# Antibody mutations against a bacterial DUF5659 domain-containing protein

The target is a bacterial DUF5659 domain-containing protein: MRKDVTSLFETSSLPLAGAIICSGISLDSVVKNPDGKSVFIFDRSNNPGLDQVIQDFWKKSLRTEPNAFWEAIRFLKSRIYGG

The starting antibody Fv, numbered sequentially along each chain: VH: QVQLVQSGAEVKKPGSSVKVSCKASGGSVSIGPVSWVRQAPGQGLEWMGWIFSIFDLENYAQKFQGRVIITADESSNTAYMELNSLKSEDTAVYYCAKDEMTEEELFSTDPSPKSQIWGQGTMVTVSS VL: DIVLTQTPLSLPVSLGDQASISCRSSQSPLNLNGFSFIHWYLQKPGQSPKLLIYKVSNRASGVPDRFSGSGSGTDFTLKISRVEAEDLGVYFCSQTIRGPRTTFGAGTKLELK

Here is the predicted structure of the unmutated complex.
């Protein structure tokens, strides 16, 4: 089943994507822009808190556990670099 | 300016192991991937694997899986490649190659090499 | 399994000639979920390889503008507008798969006639 494109949020910001994962929201997919940057895709339709996490991140009010954040960054890097 | 200096040439017997070192200067071995590539005499380039030690990431070519171990030691700023159960077919020059990367670029999502520095190569000869 | 086929394997030239080297991939970078690109390396006699062109067409730092890369799909080309003595050596194309995981072509030797 093809996902509705309007429900998708995409970002090439590693810190933002890591924060979303630390908030309990799973990565949907990783795609590459024509310029070679990897872009992380998150699905709003299964994650009603996603937009609030994004706002809290930019407002600098989001709090995460440091080891969990580092593990999220390592996970995202493994999706970019690993097998 | 990053430089990579590799350990000296080695002569090994079949069935033994070799560990080649790759010491970085002018930059951290942990900032950016370090790859290992070999070249048998008169032949082309063969990728073996890589390590990106700040993220604890590593990957190996299927051909070498189970025989190669790639590590890095931040305190000595040195990467290592160990190849076990050597065969005569493993006779080659072994190169390390490092992607140059600033700490800011660690947050980039583009994994492509833009700038690389290569070591001088280490000849490993496997003969009876 | 990705196979890169370079043609020609040997390219004799005179200094000042235009040179063109082809690299054909058995599997398009586009078919690898956007995580793959073609790159070019030069290995001069007695030296380590050096990155020349990354991501199809971008020259690495210090690479003269007489070098250009192009291509799409499965077909890629490295061109040298005017060959100089320092350009002699073996040219390898490579295809990266999710970053530093790499396959190399067999090489093209650029040599004087």
């Amino acid at each position: 089943m093809r996902k509705d494109v309007t429900s998708l949020f995409e970002t090439s910001s590693l810190p933002l994507a890591g924060a979303i994962i630390c908030s309990g929201i799973s990565l949907d997919s990783v795609v590459k822009n024509p310029d070679g940057k990897s872009v992380f895709i998150f699905d709003r339709s299964n994650n009603p808190g996603l937009d609030q996490v994004i706002q809290d991140f930019w407002k600098k009010s989001l709090r995460t556990e440091p080891n969990a954040f580092w593990e999220a960054i390592r996970f995202l890097k493994s999706r970019i670099y690993g097998g | 300016q990053v430089q990579l200096v590799q350990s000296g040439a080695e002569v090994k017997k079949p069935g033994s192991s070799v560990k080649v070192s790759c010491k970085a200067s002018g930059g951290s071995v942990s900032i950016g991937p370090v790859s290992w590539v070999r070249q048998a005499p008169g032949q082309g380039l063969e990728w073996m694997g890589w390590i990106f030690s700040i993220f604890d990431l590593e990957n190996y070519a299927q051909k070498f899986q189970g025989r190669v171990i790639i590590t890095a030691d931040e305190s000595s700023n040195t990467a290592y490649m160990e190849l076990n159960s050597l065969k005569s077919e493993d006779t080659a020059v072994y190169y390390c190659a490092k992607d140059e990367m600033t700490e800011e670029e660690l947050f980039s999502t583009d994994p492509s090499p833009k700038s690389q520095i290569w070591g001088q190569g280490t000849m490993v000869t496997v003969s009876s | 399994d990705i196979v890169l086929t370079q043609t020609p394997l040997s390219l004799p030239v005179s200094l000042g000639d235009q040179a063109s080297i082809s690299c054909r991939s058995s599997q398009s970078p586009l078919n690898l979920n956007g995580f793959s690109f073609i790159h070019w390396y030069l290995q001069k006699p007695g030296q380590s390889p050096k990155l020349l062109i990354y991501k199809v067409s971008n020259r690495a730092s210090g690479v003269p503008d007489r070098f250009s890369g192009s291509g799409s799909g499965t077909d890629f080309t490295l061109k040298i507008s005017r060959v100089e003595a320092e350009d002699l050596g073996v040219y390898f194309c490579s295809q990266t798969i999710r970053g530093p995981r790499t396959t190399f072509g067999a090489g093209t030797k650029l040599e004087l006639k």

All structures and effects described here are computed, not measured, and may not reflect real binding.

## 1. CDR-L3

After the light Ile97→Asp mutation, does predicted binding go down?

No, it stays level, and the starting design remains the incumbent, the best so far. Neither side chain makes steady contact with the target. Light Arg98 stops packing against target Gly82, and light Pro100 leaves target Tyr81, at no apparent cost.

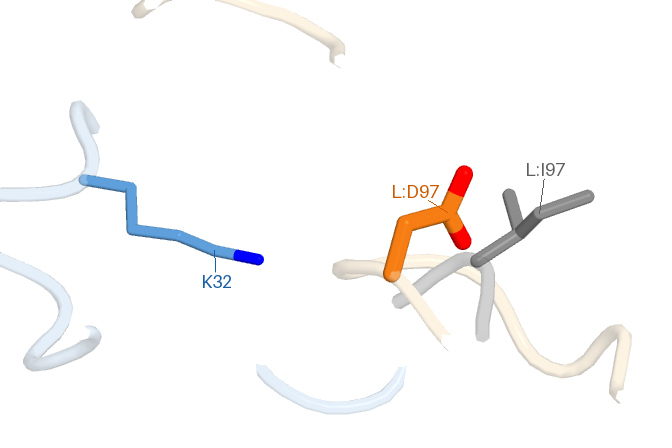
Light Ile97→Asp near target Lys32, with the old side chain gray, the new one orange and the target blue. Each close-up shows one of several predicted models, with close polar atoms joined by dashes; the discussion ignores those that don't recur across predictions.

## 2. CDR-H3 and CDR-L1

Is predicted binding better after heavy Asp110→Glu / light Phe35→Leu, or not?

No, it's worse. Heavy Asp110 rests against target Gly36 and Lys37, whereas the longer Glu only grazes Asp35 through Lys37. Light Leu35 still touches target Lys32 but lacks the backbone hydrogen bond Phe made there. Either mutation could be responsible.

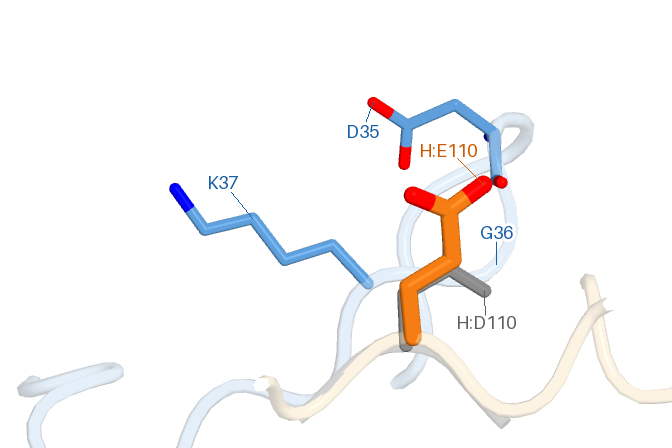
Heavy Asp110→Glu with target Asp35, Gly36 and Lys37.

## 3. CDR-H3 and CDR-L1

Is the heavy Pro111→Leu / light Ser36→Trp variant predicted to bind worse than the incumbent?

Yes, worse. Like Pro, heavy Leu111 meets target Ile80 and Tyr81, while light position 36 makes no steady contact either way. However, heavy Thr109 loses a backbone hydrogen bond to target Ser38, and heavy Asp110 leaves target Gly36 and Lys37. Removing proline may unsettle the loop, though the mutations come together.

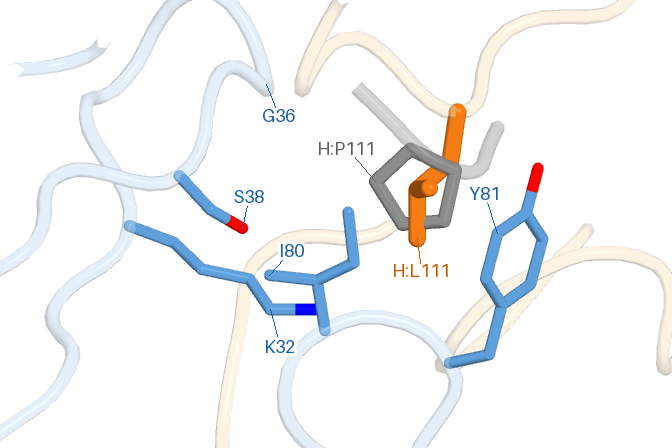
Heavy Pro111→Leu with target Ile80, Tyr81 and nearby residues.

## 4. CDR-L1

With light Ser36→Asp, does predicted binding drop?

No, it holds level, and the incumbent stays. Neither Ser nor Asp engages the target steadily, so the added charge seems to find no partner.

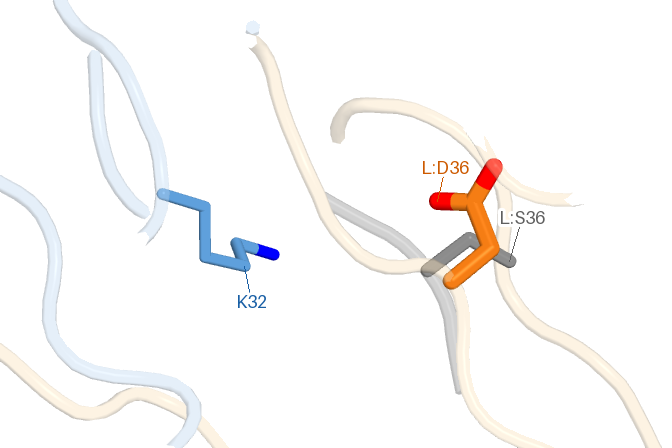
Light Ser36→Asp near target Lys32.

## 5. CDR-H3

Does heavy Phe107→Trp improve predicted binding, or not?

It does, and this variant becomes the incumbent. Trp keeps Phe's contacts with target Leu14 and Pro15 and also reaches Ile73. The larger ring probably covers this hydrophobic, helical patch more fully.

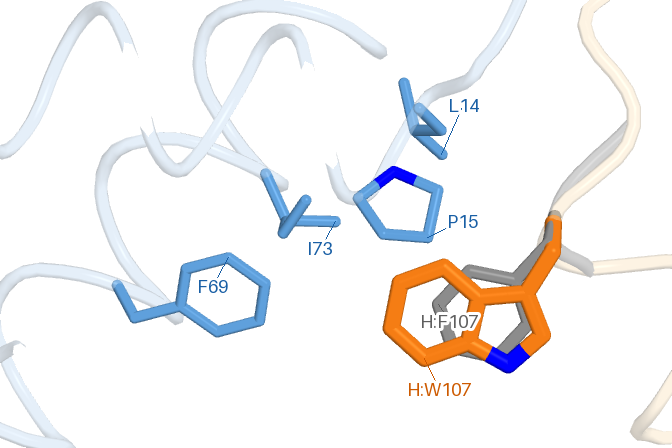
Heavy Phe107→Trp with target Leu14, Pro15, Phe69 and Ile73.

## 6. CDR-H3

Is the heavy Asp110→Tyr variant expected to bind worse than the incumbent?

Yes, far worse. Tyr still lies against target Gly36 and Lys37, and adds packing and a hydrogen bond to Asp35. Those gains don't explain the drop. Perhaps this turn in the target suits a short side chain, or a negative charge near Lys37.

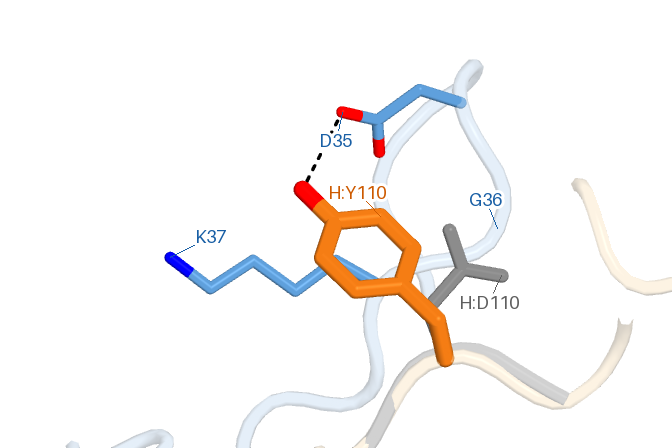
Heavy Asp110→Tyr with target Asp35, Gly36 and Lys37.

## 7. CDR-H3

After heavy Pro111→Asn, does predicted binding go down?

No, it stays level, so Pro is kept. Asn preserves the packing on target Ile80 and Tyr81 and hydrogen-bonds to Lys32 and the Ile80 backbone. Proline is evidently replaceable, perhaps because these bonds offset the lost rigidity.

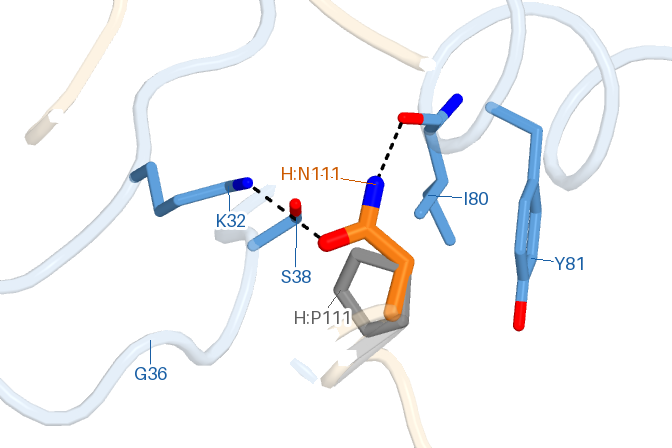
Heavy Pro111→Asn with target Lys32, Ile80, Tyr81 and nearby residues.

## 8. CDR-H2

Is predicted binding better after heavy Leu57→Gln, or not?

No, it's worse. Leu lies against Lys77 and Ser78 on a target helix, and Gln keeps only Ser78. A polar amide is probably a poorer cover for this surface, which includes the lysine's hydrocarbon stem.

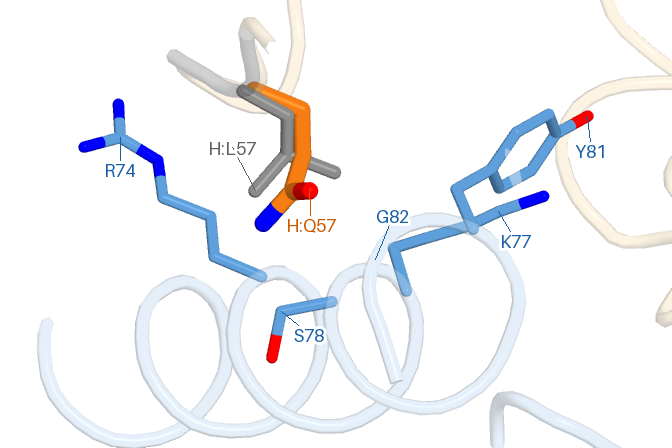
Heavy Leu57→Gln with target Lys77, Ser78 and nearby residues.

## 9. CDR-H2

Is the heavy Phe52→Leu / Phe55→Gly variant predicted to bind worse than the incumbent?

Yes, worse. Heavy Leu52 still meets target Tyr81, as Phe did. Heavy Gly55 gives up packing on target Trp70, Arg74 and Lys77, and its backbone hydrogen bond moves from Arg74 to Ser78. Losing that broad aromatic cover is a plausible cause, but neither mutation is tested alone.

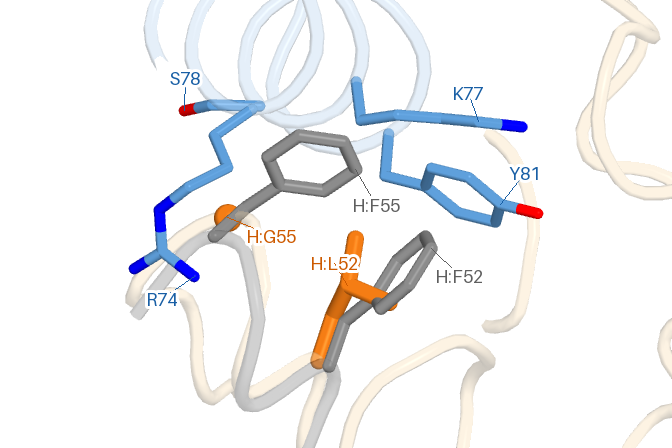
Heavy Phe52→Leu / Phe55→Gly with target Arg74, Lys77, Ser78 and Tyr81, the old binder overlaid on the new pose.

## 10. CDR-H2 and CDR-H3

With heavy Ile54→Leu / Leu106→Phe, does predicted binding fall?

No, it rises, and both mutations join the incumbent. Heavy Leu54 retains Ile's contact with target Trp70 and adds a backbone hydrogen bond to Arg74. Heavy Phe106 keeps the backbone bond to target Lys77 and newly packs against Trp70. Enclosing that large ring may help, though the credit can't be divided.

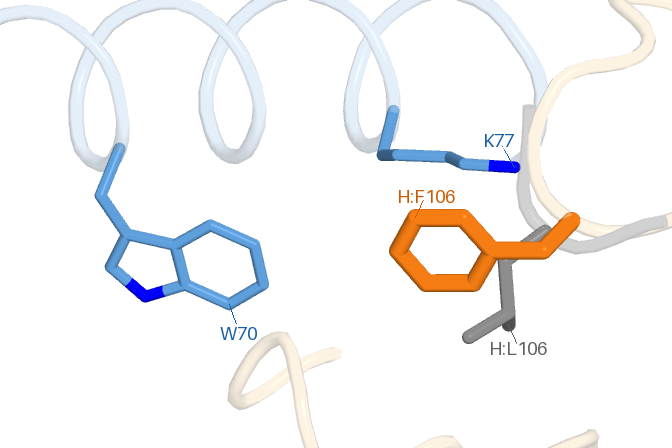
Heavy Leu106→Phe with target Trp70 and Lys77.

## 11. CDR-L3

Is predicted binding better after light Ile97→Asp / Arg101→Pro, or not?

Better, yes, and both are carried forward. Light position 97, previously without steady contact, now hydrogen-bonds through its backbone to target Lys32. Light position 101 makes no steady contact before or after. Asp97 alone was neutral in step 1, on an earlier design, so the gain may involve proline shaping the loop.

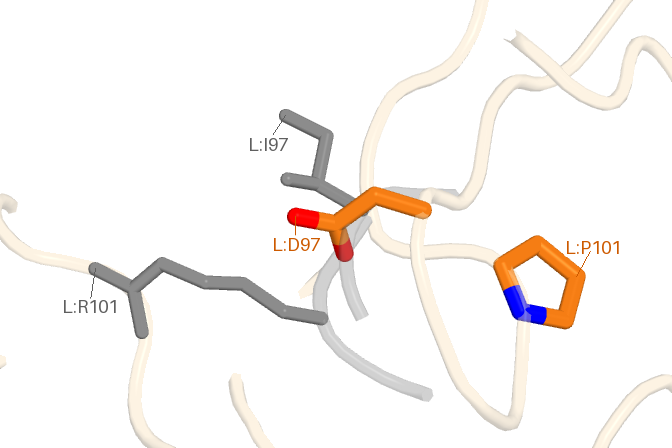
Light Ile97→Asp / Arg101→Pro, with no target residue close enough to draw.

## 12. CDR-H2 and CDR-H3

Is the heavy Phe55→Asp / Phe106→Tyr variant expected to bind worse than the incumbent?

Yes, much worse. Heavy Asp55 forms a salt bridge with target Lys77 but abandons Trp70 and Arg74, and heavy Leu54 loses its bond to Arg74. Heavy Tyr106 keeps Phe's contacts and adds packing on target Lys77. As in step 9, suspicion falls on removing heavy Phe55, although the new hydroxyl could contribute.

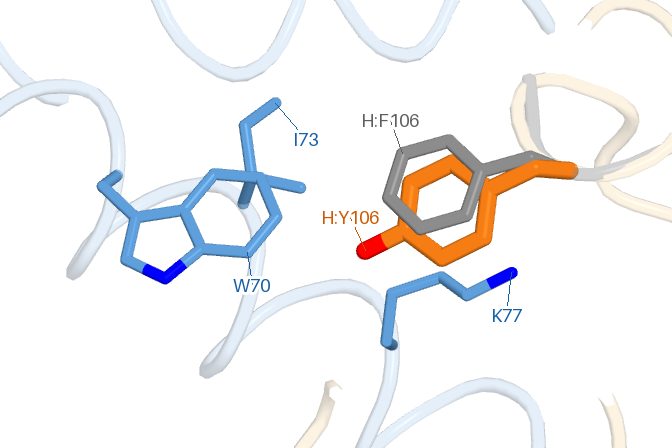
Heavy Phe106→Tyr with target Trp70, Ile73 and Lys77.

## 13. CDR-H3

After heavy Asp110→Phe, does predicted binding go down?

Yes, sharply. Phe adds target Asp35 to the Gly36 and Lys37 contacts, while light Asp97 loses its bond to target Lys32. With Tyr also faring badly, bulk or lost charge seems the likely problem. Glu's result in step 2 hints that charge alone isn't enough, though it had a companion mutation.

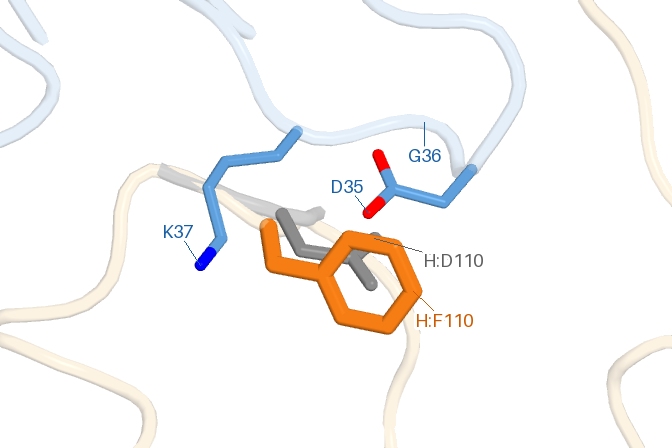
Heavy Asp110→Phe with target Asp35, Gly36 and Lys37.

## 14. CDR-L1

Does light Gly34→Asn / Phe37→Met improve predicted binding, or not?

No, it's about the same, and neither is kept. Light position 34 makes no steady contact either way. Light Met37 retains Phe's contact with target Gly36 but not Asp35, suggesting that a ring is optional here.

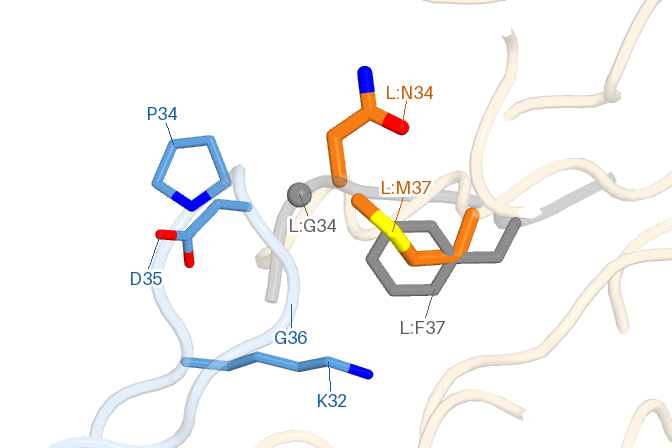
Light Gly34→Asn / Phe37→Met with target Lys32, Pro34, Asp35 and Gly36.

## 15. CDR-H3

Is the heavy Phe106→Trp / Thr109→Gln variant predicted to bind worse than the incumbent?

Yes, far worse, and its placement is too uncertain to read new contacts. In the incumbent, heavy Phe106 meets target Trp70 and Lys77. Heavy Thr109 nestles among target Ser12, Ser38, Phe40 and Ile80, hydrogen-bonding to the strand backbone at Ser38. Threonine's short, branched shape suits strand pairing, and either larger replacement might disrupt the fit.

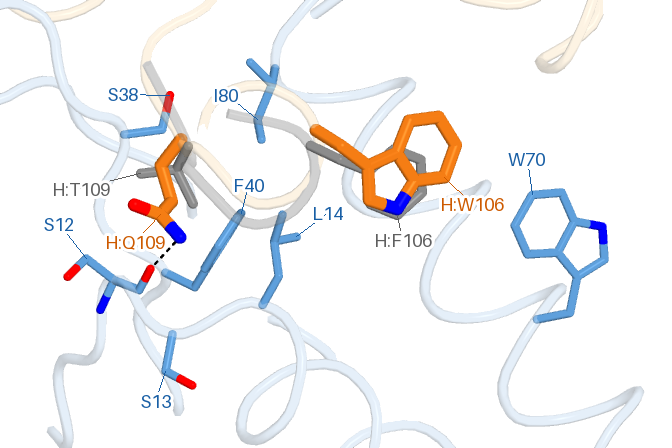
Heavy Phe106→Trp / Thr109→Gln with target Ser38, Phe40, Trp70, Ile80 and nearby residues.

## 16. CDR-H3

With heavy Phe106→Asn / Pro111→Leu, does predicted binding drop?

Yes, steeply. Heavy Asn106 keeps the backbone bond to target Lys77 but loses Trp70. Heavy Leu111 still meets target Ile80 and Tyr81, yet heavy Asp110 slips off target Gly36, as in step 3. Lost aromatic packing and a disturbed loop may both contribute.

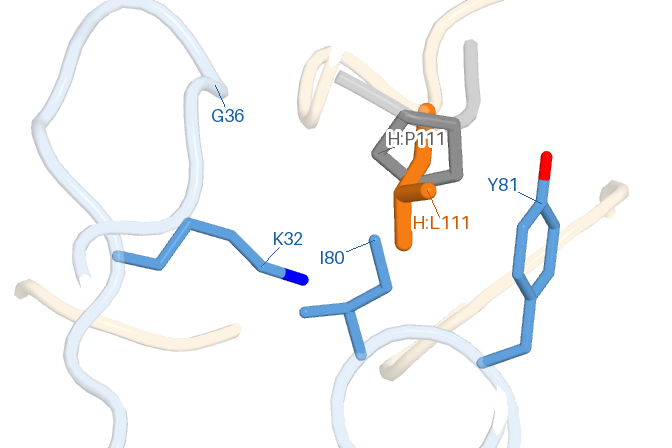
Heavy Pro111→Leu with target Lys32, Gly36, Ile80 and Tyr81.

## What does this target want from a binder?

The best design comes from step 11 and carries heavy Ile54→Leu / Leu106→Phe / Phe107→Trp and light Ile97→Asp / Arg101→Pro. It is predicted to bind far better than the start, with moderate confidence in the modelled interface.

Its sequence: VH: QVQLVQSGAEVKKPGSSVKVSCKASGGSVSIGPVSWVRQAPGQGLEWMGWIFSLFDLENYAQKFQGRVIITADESSNTAYMELNSLKSEDTAVYYCAKDEMTEEEFWSTDPSPKSQIWGQGTMVTVSS VL: DIVLTQTPLSLPVSLGDQASISCRSSQSPLNLNGFSFIHWYLQKPGQSPKLLIYKVSNRASGVPDRFSGSGSGTDFTLKISRVEAEDLGVYFCSQTDRGPPTTFGAGTKLELK

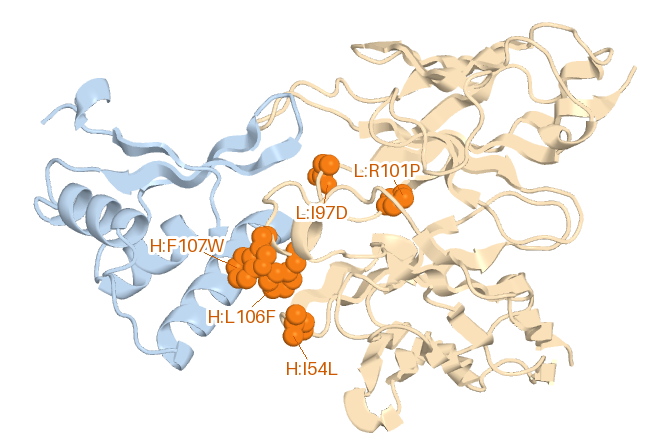
The final complex, with the target pale blue, the binder pale orange and the mutated side chains as orange spheres.

The predictions favor hydrophobic cover on the target's helices: heavy Trp107 over Leu14, Pro15 and Ile73, heavy Leu54, Phe55 and Phe106 around Trp70, and heavy Leu57 by Ser78. Target Tyr81 is surrounded by heavy Trp50, Phe52 and Pro111 and light Arg98, while heavy Asp56 forms a salt bridge with target Arg74. Trp50, Asp56 and Arg98 are never varied, so their importance is inferred from contacts alone.

Along the target's strands and turn, the predictions favor compact side chains: heavy Thr109 pairing with Ser38, and heavy Asp110 against Gly36 and Lys37. Heavy position 111 accepts Pro or Asn. In the light chain, Asp97 with Pro101 is favored, and positions 34, 36 and 37 tolerate some change.

The predictions argue against aromatics at heavy 110 and Gln at heavy 57. Less certainly, since these come from paired mutations, they discourage removing heavy Phe55, replacing heavy Phe106 or Thr109, and placing Leu at heavy 111. Extra hydrogen bonds or salt bridges do not by themselves ensure better predicted binding.